# Designing a minibinder for bleomycin resistance protein

Target, bleomycin resistance protein: MPRLERIAPELPSANLDSAISYYEKKLGFEVALRFPGNEYAIVERDGVAIHLFVAGSLKPDSIGIHIFTSGLDQFFREFETSGAIISQKIERKPWGNREFRVRDEFGNELKFTEPIEEDAA

Starting binder, 66 residues: SLSENVTPEELQKFLNEAFEEFLESDDKSAVIDKVKEALAVVAKNPDNFHMTVFLFRFIEYLKARQ

The target site combines strand residues, including L33, Y40, I42 and H51, with loops at R6–A8 and F35–E39. The binder meets it mainly through helices 1 and 3. All structures and binding outcomes here are computed, not measured.

Each mutant is built on and compared with the current lead, the best design so far. Residues are the binder's unless assigned to the target.

## The two contact helices

L11 touches target L33, F49 target R6 and V53 target H51, while R65 forms a salt bridge with target E39. Which way does predicted affinity move with L11->K/F49->Y/V53->L/R65->P?

Result: Sharply downward, with no reliable bound structure. A charge at a hydrophobic contact or the loss of the salt bridge could be responsible.

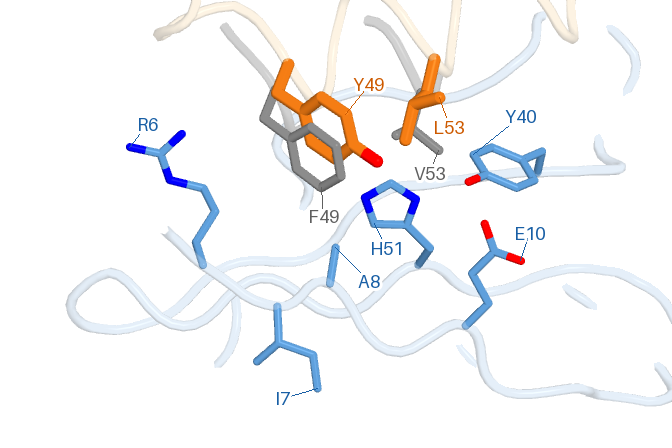
V53->L and F49->Y near target H51 and R6, with old side chains gray, new ones orange and target residues blue. Dashes in these pictures mark polar contacts in a single prediction; the text follows the consensus of the predictions, so the two can differ.

L15, in helix 1, only grazes target P36. Does L15->V leave predicted affinity intact?

Result: It actually increases, and this mutant becomes the current lead. V15 packs against target P36, which F58 stops touching. The shorter side chain may let the loop sit closer.

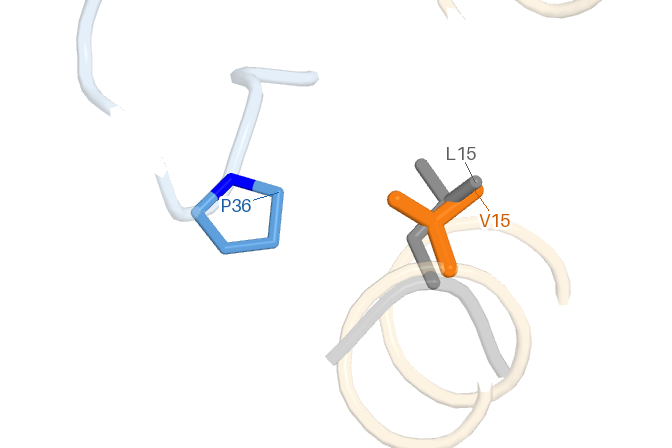
L15->V beside target P36.

L11 rests on target L33. Claim: L11->H gives a better predicted binder. Agree or disagree?

Result: Disagree; it is far worse, with no convincing pose. A polar ring probably makes a poor partner for leucine.

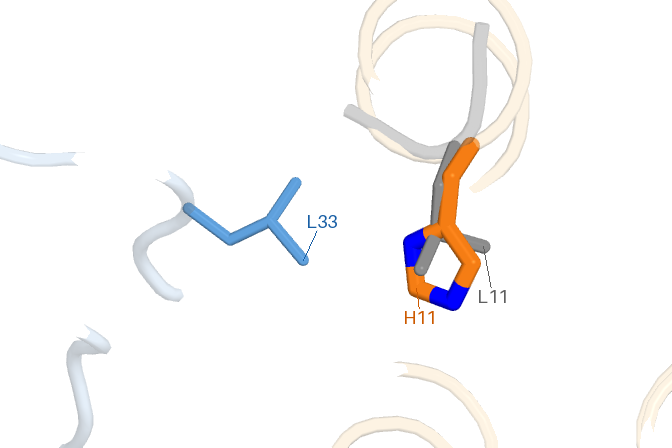
L11->H beside target L33.

V53 meets target H51, F54 spans target L33–F35, Y40 and I42, and F58 and Y61 touch target F35, with Y61 also reaching target E39. Does V53->E/F54->L/F58->E/Y61->F improve the modelled fit?

Result: No, predicted binding worsens greatly and the placement is uncertain. Two new charges and a lost ring at 54 plausibly spoil helix 3's hydrophobic face.

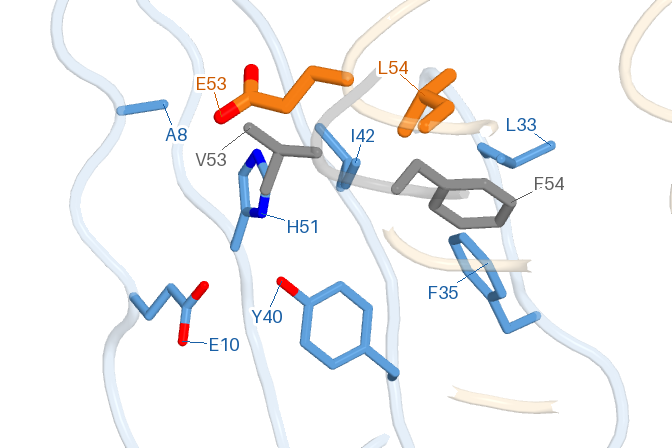
F54->L and V53->E near target L33, F35, Y40, I42 and H51.

## Around the target's F35–P36 loop

F19 packs against target P36, whereas E4, E24 and A43 make no lasting target contact. Is E4->P/F19->Y/E24->A/A43->S beneficial for predicted binding?

Result: No, it is inconsequential, so the current lead stays. Y19 keeps a ring on target P36, and the other replacements remain off the interface.

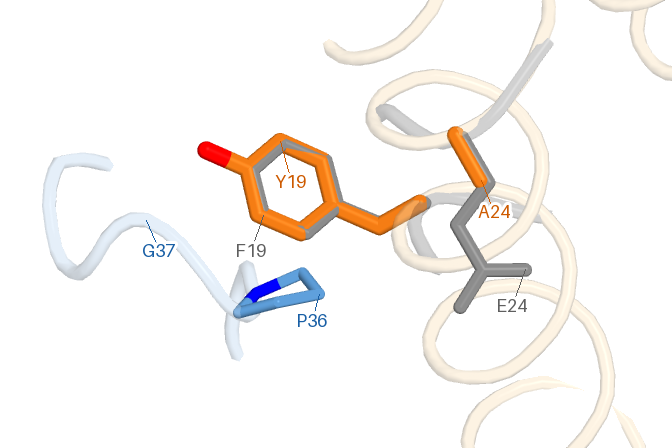
F19->Y and E24->A, with target P36 and G37.

F49 touches target R6, M51 brushes target L33, and F54 covers the target patch around I42. R57 pairs with target E10 and lies on target Y40. Does F49->I/M51->F/F54->N/R57->M gain or lose predicted affinity?

Result: It loses heavily, and no dependable complex emerges. Small, polar asparagine seems ill suited to that patch, though its effect is not isolated.

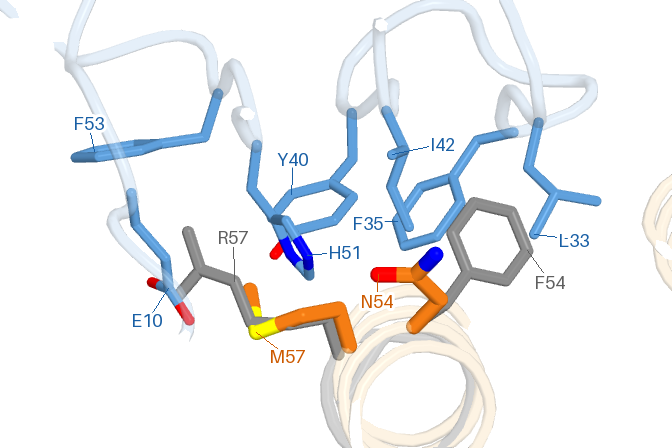
F54->N and R57->M laid onto the earlier design's pose, near target E10, F35, Y40 and I42.

M51 skims target L33, F56 has no steady partner, F58 touches target F35, and Y61 touches target F35 and E39. Where does predicted affinity go with M51->K/F56->M/F58->V/Y61->L?

Result: Upward, and all four replacements enter the current lead. V58 and L61 keep their predecessors' contacts, K51 stays marginal and M56 stays clear. F19 gains target F35 and G37, and F49 gains target I7. P8 loses its packing on target L33, H50 its packing on target H51, and R57 its salt bridge. Smaller side chains may let the loop settle between the helices, but no single replacement can be credited.

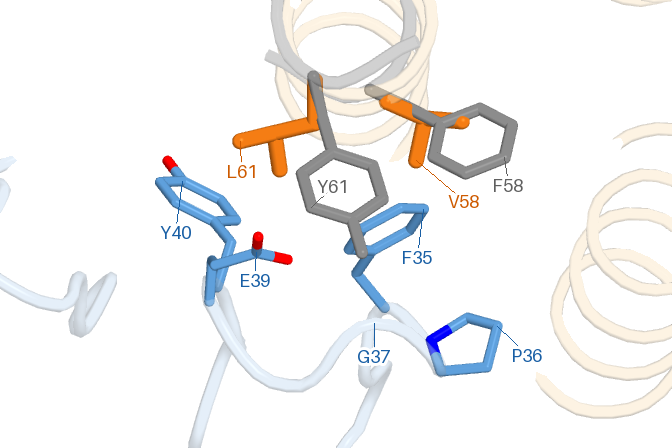
Y61->L and F58->V beside target F35, P36 and E39.

P8 now grazes target A32 and L33, V58 and L61 flank target F35, and E60 has no steady target contact. Is predicted affinity preserved by P8->K/V58->F/E60->P/L61->Y?

Result: No, it drops. K8 packs on target A32 and L33 and pairs with target E44, F58 reaches target P36, and R57 regains its salt bridge. However, F19 loses target F35 and G37, and L62 loses target F35. The restored rings may crowd the loop, or proline may distort helix 3.

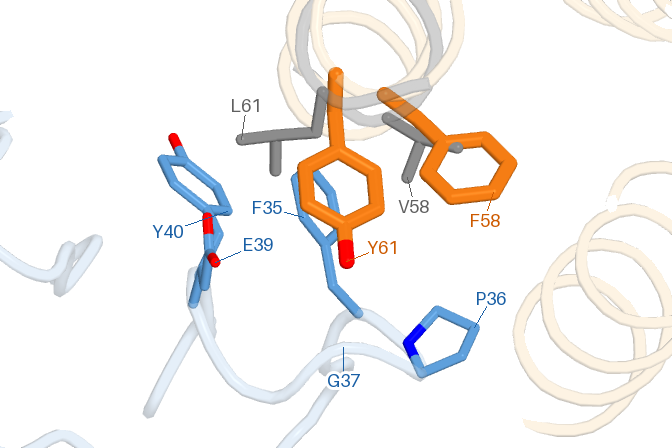
L61->Y and V58->F beside target F35, P36 and E39.

P8 is peripheral, F19 covers target F35–G37, and L61 meets target F35 and E39. H50 packs against target A8 and A49 and hydrogen-bonds to target H51. Claim: P8->Y/F19->M/H50->W/L61->Y improves predicted binding. Agree or disagree?

Result: Disagree; it is much worse, without a trustworthy pose. Tryptophan may be too large for the histidine's space, among other possible causes.

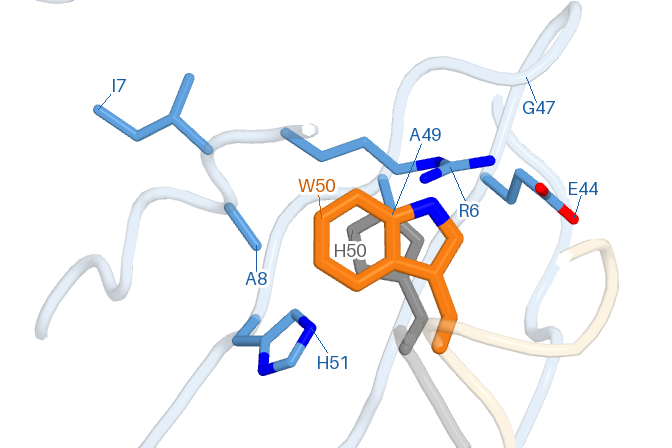
H50->W near target A8, A49 and H51.

## Binder position 54

F54, midway along helix 3, contacts target L33, R34, F35, Y40 and I42. Does F54->P improve modelled complementarity?

Result: No, predicted binding is far worse and no clear pose remains. Proline removes the aromatic surface and probably kinks the helix.

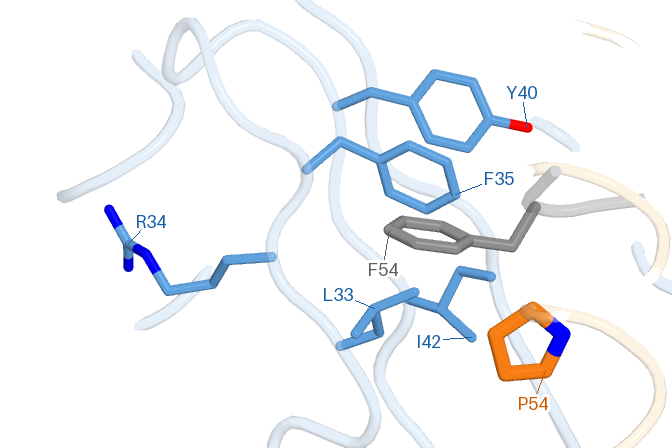
F54->P facing target L33, F35, Y40 and I42.

With phenylalanine on that same patch, can F54->W be regarded as beneficial for predicted binding?

Result: No, it is highly detrimental. W54 keeps target L33, R34, Y40 and I42 but loses target F35, suggesting that the larger ring fits differently.

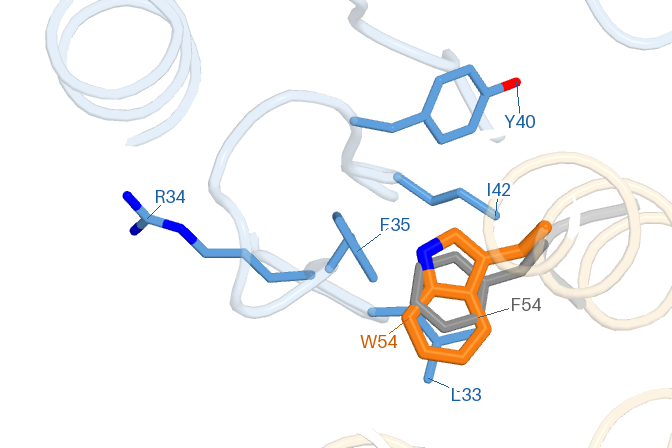
F54->W facing target L33, F35, Y40 and I42.

Does F54->M, exchanging that ring for a flexible chain, gain or lose predicted affinity?

Result: It loses a great deal, and the binder cannot be placed with confidence. Hydrophobicity alone seems insufficient; phenylalanine's shape probably matters.

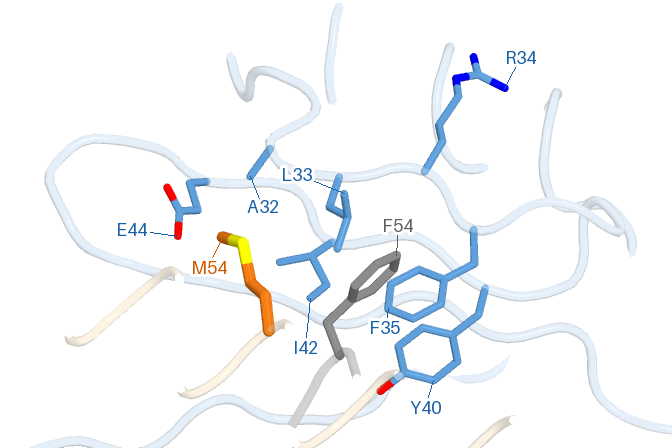
F54->M near target L33, F35, Y40 and I42.

## Helix 1 and its helix 3 neighbors

Q12 hydrogen-bonds to the backbone of target R34, F19 covers target F35–G37, K51 brushes target L33, and R65 pairs with target E39. Which direction does predicted affinity take with Q12->F/F19->Y/K51->R/R65->K?

Result: Steeply downward. Y19, R51 and K65 keep the old contacts, and R57 regains target E10. F12 still packs on target R34 but cannot make the hydrogen bond. That loss is the likeliest cause, especially as an earlier mutant tolerates Y19.

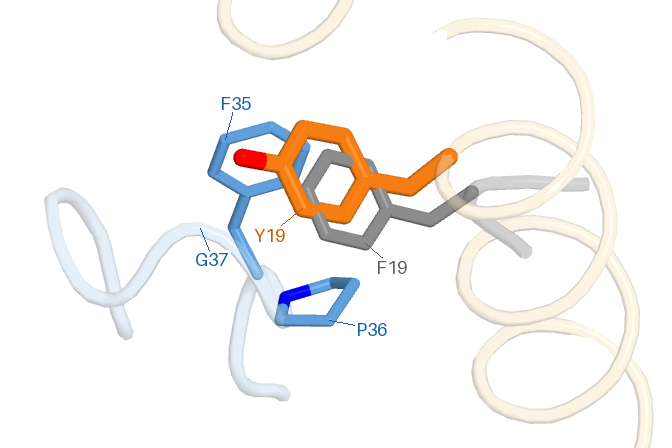
F19->Y beside target F35, P36 and G37.

L11 lies against target L33. Does L11->I leave predicted affinity intact?

Result: Yes, it is about the same, and the current lead keeps leucine. I11 holds the contact, presumably because it is similarly sized and nonpolar.

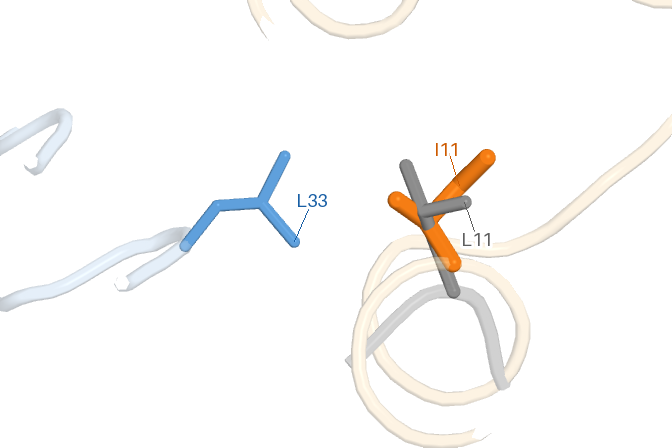
L11->I beside target L33.

V15 touches target P36, F19 lines the same loop, P46 grazes target R6, and R65 pairs with target E39. Claim: V15->Y/F19->W/P46->E/R65->A is a better predicted binder. Agree or disagree?

Result: Disagree; it is far worse, with no credible bound arrangement. Two enlarged side chains may push the loop away, and alanine cannot form the salt bridge.

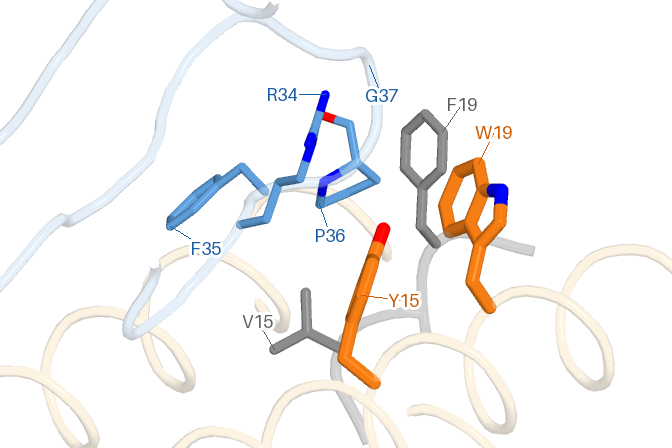
F19->W and V15->Y near target R34, F35, P36 and G37.

V15 meets target P36, H50 target A8, A49 and H51, and F54 its hydrophobic patch, while M56 has no steady partner. Does V15->L/H50->D/F54->M/M56->Q improve the modelled interface?

Result: No, predicted binding worsens. L15 only skims target R34 and P36, D50 keeps the hydrogen bond but not the packing, M54 trades target F35 for A41, and F49 loses target I7. Looser packing probably costs affinity, though the contacts do not explain why the drop is milder than with F54->M alone.

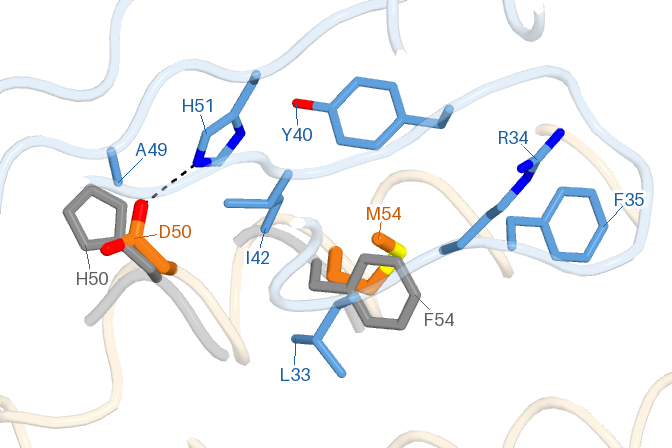
F54->M and H50->D near target L33, Y40, I42, A49 and H51.

F19, V58 and L61 surround target F35, and K51 brushes target L33. Is F19->M/K51->E/V58->M/L61->A beneficial for predicted binding?

Result: No, it is very detrimental. M58 and A61 still touch target F35, but M19 keeps only target P36, A61 loses target E39, and L62 loses target F35. Salt bridges from D47 to target R6 and R57 to target E10, plus H50 packing on target H51, apparently cannot offset the looser grip on the loop.

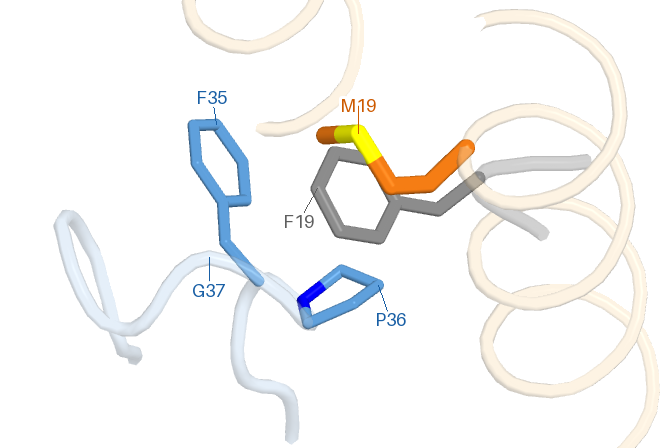
F19->M beside target F35, P36 and G37.

## What the target wants

The best design carries L15->V/M51->K/F56->M/F58->V/Y61->L and is predicted to bind far better than the start, with a confidently modelled interface.

Final binder: SLSENVTPEELQKFVNEAFEEFLESDDKSAVIDKVKEALAVVAKNPDNFHKTVFLMRVIELLKARQ

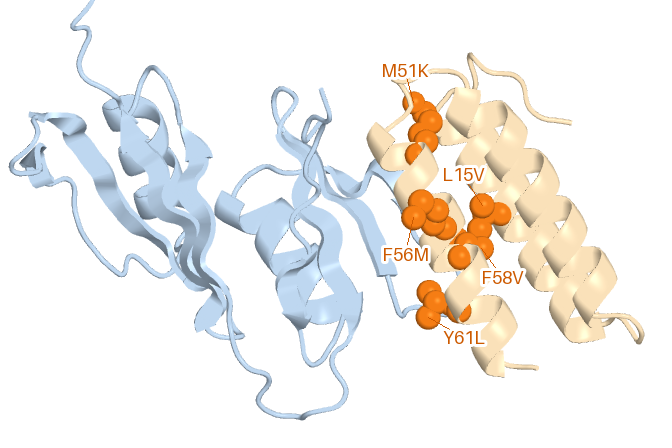
The final complex, with the target pale blue, the binder pale orange and side chains that differ from the start as orange spheres.

The predictions most clearly favor phenylalanine at binder position 54, against target L33–F35, Y40 and I42, and leucine or isoleucine at 11, against target L33. Around the target's F35–G37 loop they favor valine at 15 and, on evidence from combined replacements, a ring at 19 with aliphatic V58 and L61. The best design also keeps hydrogen bonds from Q12 to target R34 and H50 to target H51, and R65's salt bridge to target E39, though none is tested alone.

The predictions discourage polar residues at 11, proline, tryptophan or methionine at 54, and probably extra bulk beside the loop. Added salt bridges do not appear to repay lost packing.